Minibinder edits against a stress-response A/B barrel domain-containing protein

The target was a stress-response A/B barrel domain-containing protein from Pseudomonadota.

Target sequence: MIRHIVLFTAREKQHRQTILEGLSLLKNIPDCLHLEIGVNTRHDPVSEITPDFVVYGEFESDEQLAAFKLHDLYQRSIDIVRPLRDKRIAADFDSPTDPTDIALEEH

Starting minibinder: NHHLSPAQREERRQRIIQIRYDINTIIRIIKFIRELQRELRNAPASDTAEIARLRRAIRFFFRFLQRKIAEVRAGLNALANQ

The predicted pose of the binder on its target:
């Protein structure tokens, strides 16, 4: 299973509502095991960046994740969000996986 | 059409928009399948695991394409019956 995490910041505070509406389209895409949109209402004082939103997805395969990204609602979401967002940070990881089985590059 | 409620007119408008996005999605799926087919043609015959992976992926996306085409047909039929 693939866990998909995307963090967003708004370019301007007034764009937040429109970004949320755009991200919310993703909830109607059937090509996933789970999809959730989080609104960040907390501040972590050690964080250098405080994201406004989190997209969390679970996918059974690389094919399902690719089908999700090919979906028309995914493209509509991008068309709304991309001009209004500032930062986008994404991570994908396999789960369950023991992290000690993954070699981290030192250099 | 002159007798559609505001809610019915909005529903029809949204259906037309959805069909246009679905057609664009079909185009993206077709391009993606063509790329997988090109990768399959270029895969070394000795790399049987990659060949099998590519064939499974092509089958998956062909089924996805067929589902999306059926959704467009259903949307067009719904518009024709209004």
């Amino acid at each position: 299973m693939i866990r998909h995490i995307v963090l967003f910041t708004a370019r301007e505070k007034q764009h937040r509502q429109t970004i949320l509406e755009g991200l919310s389209l993703l909830k109607n895409i059937p090509d996933c095991l789970h999809l959730e949109i989080g609104v960040n209402t907390r501040h972590d004082p050690v964080s250098e960046i405080t994201p406004d939103f989190v997209v969390y997805g679970e996918f059974e395969s690389d094919e399902q994740l690719a089908a999700f990204k090919l979906h028309d609602l995914y493209q509509r979401s991008i068309d709304i969000v991309r001009p209004l967002r500032d930062k986008r940070i994404a991570a994908d990881f396999d789960s369950p996986t023991d992290p000690t089985d993954i070699a981290l590059e030192e250099h | 059409n002159h007798h559609l409620s505001p809610a019915q007119r909005e529903e029809r408008r949204q259906r037309i928009i959805q069909i246009r996005y679905d057609i664009n999605t079909i185009i993206r799926i077709i391009k993606f399948i063509r790329e997988l087919q090109r990768e399959l043609r270029n895969a070394p015959a000795s790399d049987t695991a990659e060949i099998a992976r590519l064939r499974r992926a092509i089958r998956f996306f062909f089924r996805f394409l067929q589902r999306k085409i059926a959704e467009v047909r259903a949307g067009l039929n719904a518009l024709a019956n209004q």

All structures and binding outcomes here were computed predictions, and none was tested by experiment.

Our model suggested that A57Y with F60K greatly hindered recognition of the target. On the binder's second helix, Phe60 had rested against target Glu63, which Ala57 only grazed. Lysine might have been expected to suit that acidic neighbour, but the variant could not be placed reliably on the target. The starting design remained the incumbent, the best design so far.

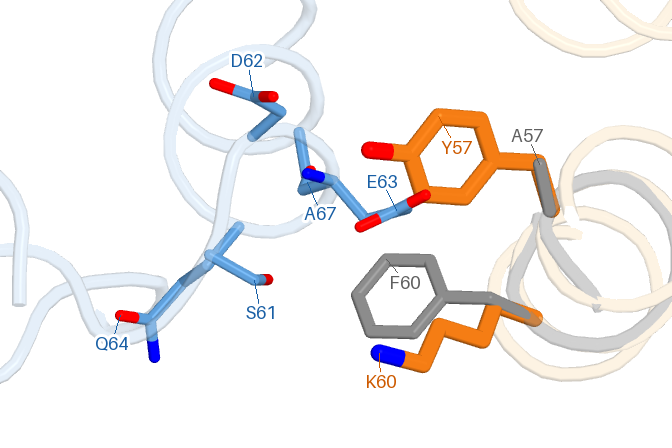
F60K and A57Y overlaid on the earlier pose near target Glu63 and Gln64, with old side chains gray, new ones orange and target residues blue. Each close-up shows one of several predicted models, with close polar atoms joined by dashes; the text goes by what most predictions agree on, which may be fewer bonds.

The predicted outcome of D22P with R67M was an essentially unchanged complex, and neither edit was kept. Binder Asp22 had made no steady contact, and proline there only brushed target Asp72, while Met67 gave up the arginine's faint contact with target Asp31. Binder Tyr21 traded target Asp72 for Gln75 and a hydrogen bond to Asp79, and binder Phe64 left target Asp31. These gains and losses may have cancelled.

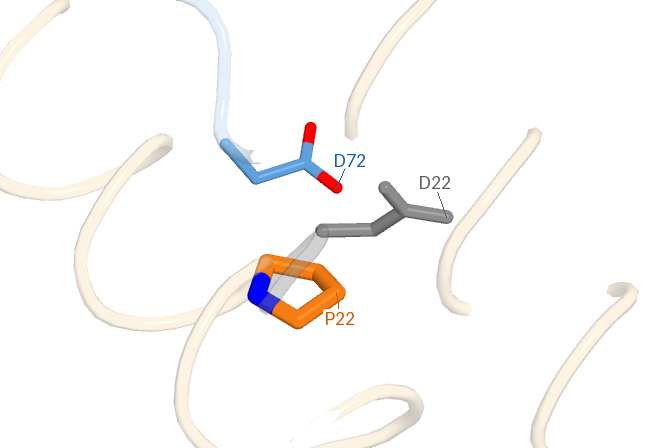
D22P beside target Asp72.

Judged against the incumbent, the variant with F32V and A57R had a looser predicted hold on the target. Phe32, on the binder's first helix, had lain against target Leu70. Valine may have been too short to cover that leucine, though no dependable pose emerged and the arginine could also have contributed.

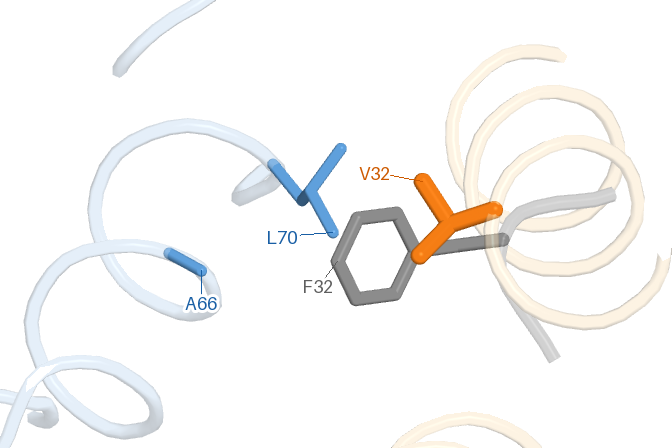
F32V beside target Ala66 and Leu70.

When Y21H and F32I were introduced, the modelled complex was much weaker. Binder Tyr21 had leaned on target Asp72 and Arg76, and binder Phe32 on target Leu70. Shrinking both side chains plausibly removed support at both ends of the first helix's contact face, but the new contacts could not be assigned.

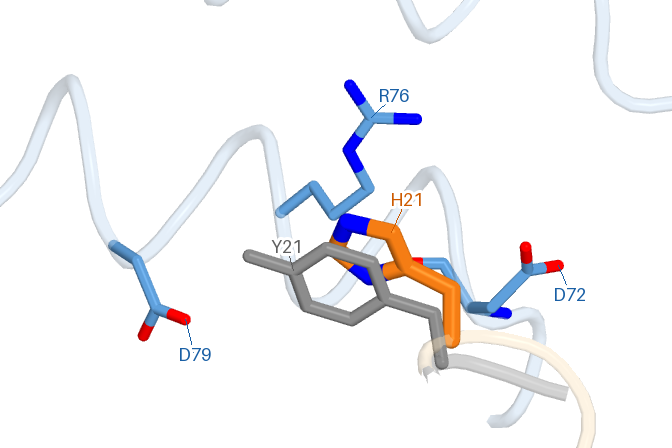
Y21H overlaid on the earlier pose near target Asp72, Arg76 and Asp79.

Following Y21E and F60H, the binder was predicted to bind far more weakly, with no trustworthy placement. Glutamate would have put a negative charge near target Asp72, and histidine offered a smaller, more polar ring to target Glu63. Either could have accounted for the loss.

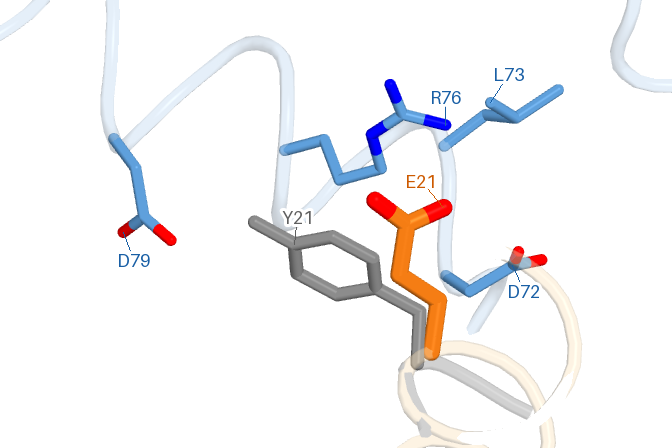
Y21E overlaid on the earlier pose near target Asp72, Leu73 and Arg76.

Our model suggested that F32K with E71A hindered recognition, and it left the binding geometry uncertain. Binder Glu71 had made no lasting contact, so the likelier cause was a charged lysine replacing the ring that had covered nonpolar target Leu70.

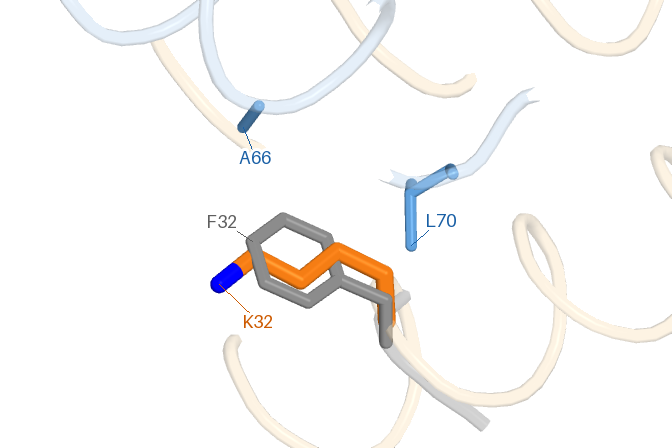
F32K beside target Ala66 and Leu70.

The computed outcome of R28F with R67H was a strongly destabilized complex with no reliable pose. Binder Arg28 had lain along target Leu70 and Gln75, whereas binder Arg67 only skimmed target Asp31. Arginine's hydrocarbon stem and polar tip may have suited that mixed surface better than a rigid ring.

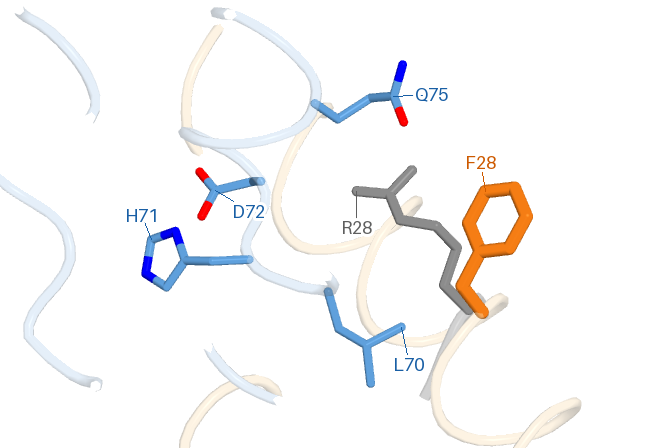
R28F overlaid on the earlier pose near target Leu70, Asp72 and Gln75.

Judged against the incumbent, the variant with Y21I and K68Y had a far firmer predicted hold. Ile21 settled against target Leu73, exchanging the tyrosine's charged partners, Asp72 and Arg76, for a hydrophobic one. On the binder's second helix, Lys68 had hardly reached target His71, but Tyr68 packed against both His71 and target Asp31 and hydrogen-bonded to the aspartate. Both changes made chemical sense, and their shares of the gain could not be separated. This variant became the incumbent.

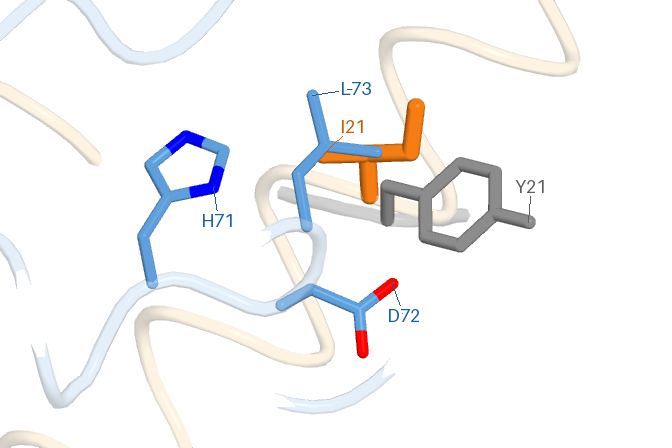
Y21I near target His71, Asp72 and Leu73, with the old binder overlaid on the new pose.

When I21D and R28Y were introduced into that design, the modelled complex was far weaker and its arrangement unclear. Aspartate was probably a poor replacement for isoleucine against target Leu73, especially with target Asp72 next door. Tyrosine also put a stiff ring where flexible binder Arg28 had met target Leu70.

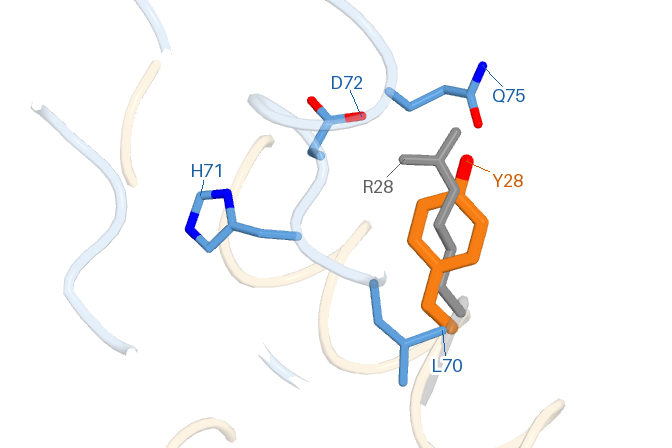
R28Y overlaid on the earlier pose near target Leu70, Asp72 and Gln75.

Following N24P and F61L, the binder was expected to bind much more weakly. In the incumbent, Asn24 hydrogen-bonded to target Asp72, and binder Phe61 spread across target Glu63, Ala66, Ala67 and Leu70. Proline could not donate that bond and might have distorted the helix, while leucine offered less surface. No dependable structure was available to check either idea.

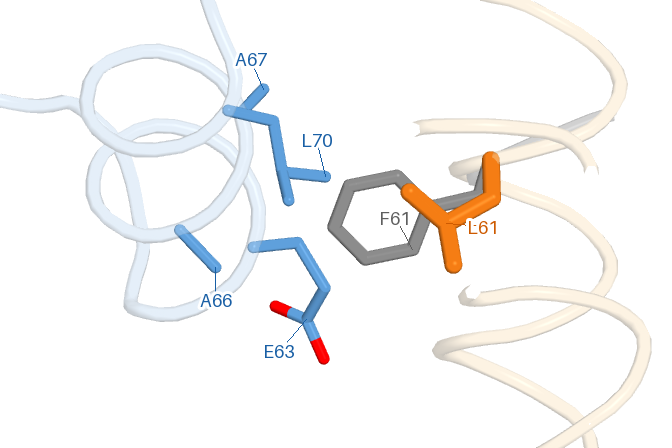
F61L overlaid on the earlier pose near target Glu63, Ala66, Ala67 and Leu70.

Our model suggested that I29E with F32I severely hindered recognition. Both binder positions had faced target Leu70, Ile29 only marginally and Phe32 closely. The variant's pose was unresolved, but adding a charge while removing a ring may have spoiled the nonpolar surroundings of that leucine.

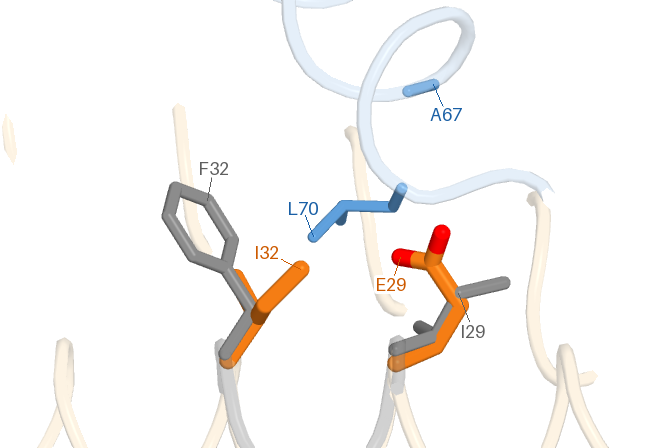
I29E and F32I overlaid on the earlier pose near target Ala67 and Leu70.

The predicted outcome of I21N with F61K was a greatly destabilized complex of uncertain geometry. Both edits replaced hydrophobic side chains, one against target Leu73 and the other over the patch around target Ala66, Ala67 and Leu70. Burying an amide and a charge there was probably costly, even with target Glu63 nearby as a possible partner for lysine.

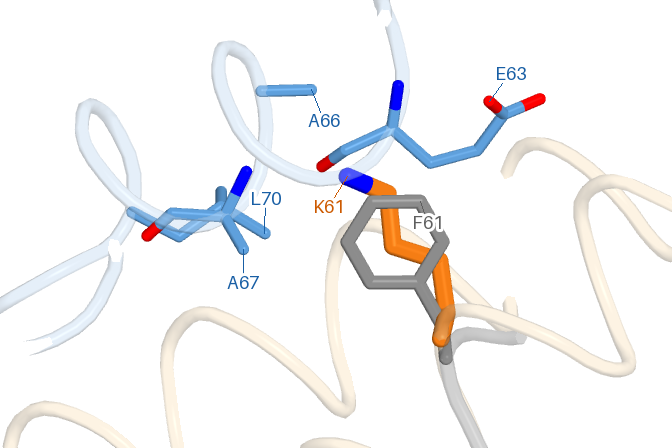
F61K overlaid on the earlier pose near target Glu63, Ala66, Ala67 and Leu70.

Judged against the incumbent, the variant with N24Y and I29Q had a much looser modelled hold and no clear placement. Tyrosine was perhaps too long to reproduce the asparagine's hydrogen bond to target Asp72. Glutamine also added polarity where binder Ile29 had grazed target Leu70.

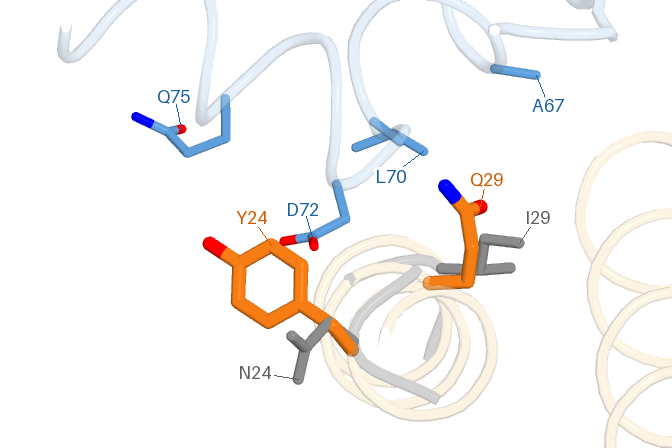
N24Y and I29Q overlaid on the earlier pose near target Leu70 and Asp72.

When R28M and F60Q were introduced, the predicted complex was far weaker, and its contacts could not be read reliably. Methionine could in principle have copied the arginine's packing against target Leu70, but lacked its charge. Glutamine removed the flat ring that had covered target Glu63, and either loss may have mattered.

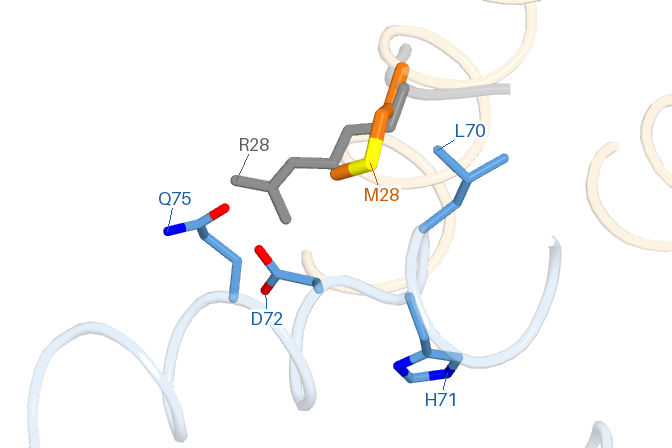
R28M overlaid on the earlier pose near target Leu70, Asp72 and Gln75.

Following F60L and Y68M, the binder was computed to bind much more weakly, without a settled pose. Both replacements were hydrophobic, which suggested that greasiness alone was not enough. The second helix lost the rings that had met target Glu63 and His71, along with the hydroxyl available to target Asp31.

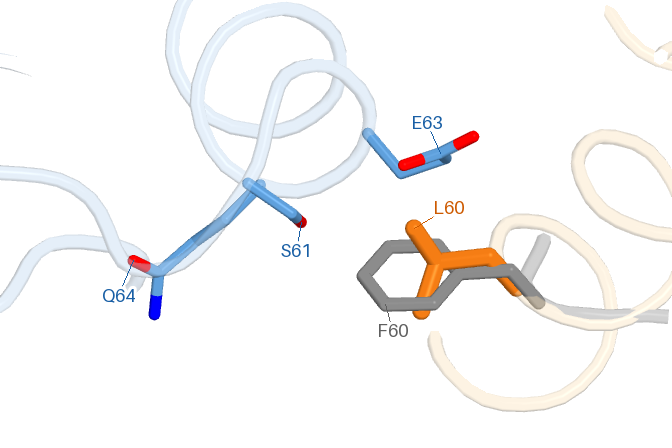
F60L overlaid on the earlier pose near target Ser61, Glu63 and Gln64.

Our model suggested that N24M with R28G sharply hindered recognition, and it gave no credible placement. Methionine could not replace the asparagine's hydrogen bond to target Asp72. Glycine left no side chain to meet target Leu70 and may also have loosened the first helix.

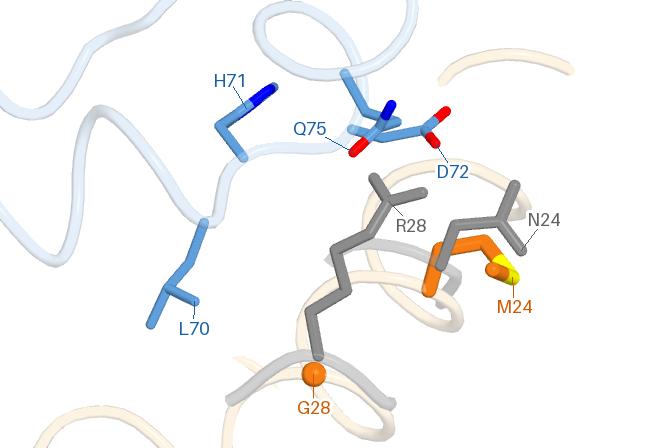
R28G and N24M overlaid on the earlier pose near target Leu70, Asp72 and Gln75.

The modelled outcome of T25K with A57R was a heavily destabilized complex. Binder Thr25 had nestled against target His71 and hydrogen-bonded to the backbone of target Asp72, a close fit that a long lysine was unlikely to match. The pose was uncertain, however, and arginine in place of the small alanine near target Glu63 could have shared the blame.

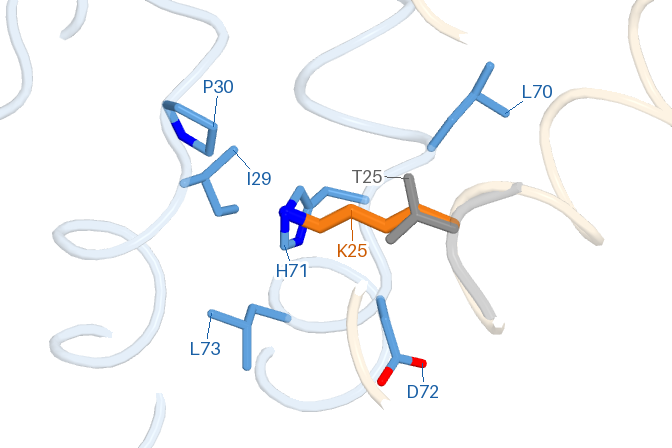
T25K overlaid on the earlier pose near target His71, Asp72 and Leu73.

Judged against the incumbent, the variant with S46G and F64L had a firmer predicted hold, and both edits were carried forward. Binder Phe64 had touched target Asp31 and Ala67, whereas Leu64 kept only Ala67. Binder position 46 lay in a loop and made no steady contact before or after. In this model, binder Tyr68 also hydrogen-bonded to target His71. The smaller leucine may have let it settle, or glycine may have eased the loop, but the contacts did not clearly explain the gain.

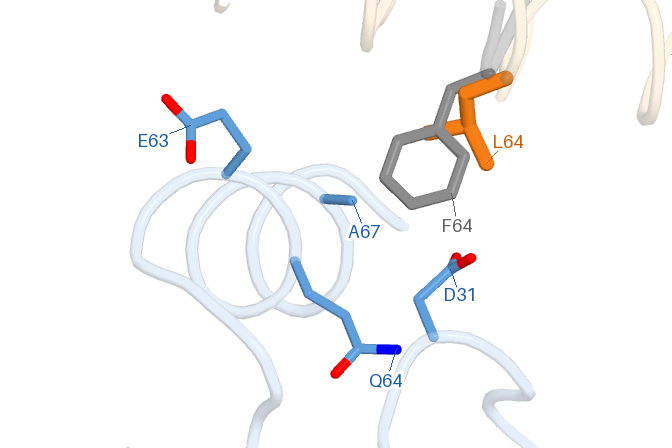
F64L beside target Asp31, Glu63, Gln64 and Ala67.

When I21R and Y68K were introduced into the new incumbent, the predicted complex was far weaker. Arg21 left target Leu73 for target Asp72 and Arg76, bringing its positive charge close to that of Arg76. Lys68 kept none of the tyrosine's packing or hydrogen bonds with target Asp31 and His71, and binder Phe60 lost target Gln64. New contacts elsewhere, including a hydrogen bond from binder Arg28 to the backbone of target Leu70, apparently did not compensate.

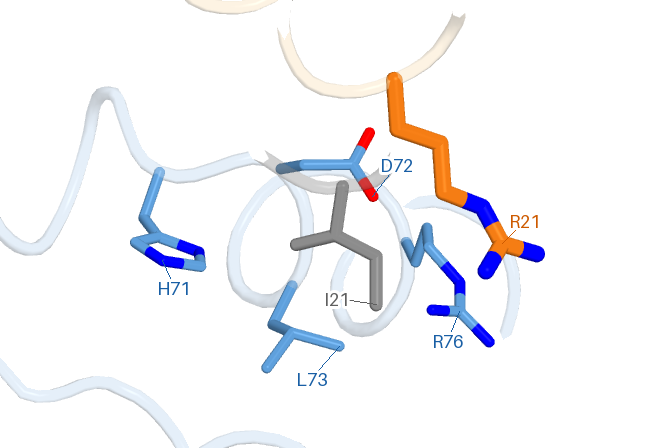
I21R beside target His71, Asp72, Leu73 and Arg76.

The best design overall carried Y21I, S46G, F64L and K68Y. Its interface was modelled with confidence, and it was predicted to bind far better than the starting design.

Final sequence: NHHLSPAQREERRQRIIQIRIDINTIIRIIKFIRELQRELRNAPAGDTAEIARLRRAIRFFFRLLQRYIAEVRAGLNALANQ

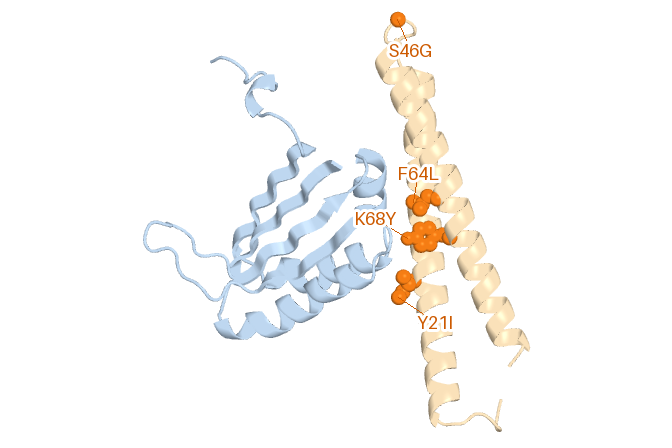
The whole final complex, with the target pale blue, the binder pale orange and side chains that differ from the start as orange spheres.

On the binder's first helix, the predictions favored hydrophobic Ile21 against target Leu73 and aromatic Phe32 against target Leu70. Between them they favored short hydrogen-bonding residues, Asn24 for target Asp72 and Thr25 for its backbone, together with Arg28, which in the final model lay along target Leu70 and Gln75 and formed a salt bridge with Asp72. On the second helix they favored Phe60 over target Glu63 and Gln64, Phe61 across the patch around target Ala66, Ala67 and Leu70, and aliphatic Leu64 on target Ala67. Binder Tyr68 supplied both a ring and a hydroxyl for target Asp31 and His71.

Because every edit came paired with another, these preferences remained inferences. The predictions argued against polar or charged residues at binder positions 21 and 29, giving up the rings at 32, 60, 61 and 68, bulky or helix-breaking replacements for Asn24, a long side chain at 25 or 57, and losing Arg28.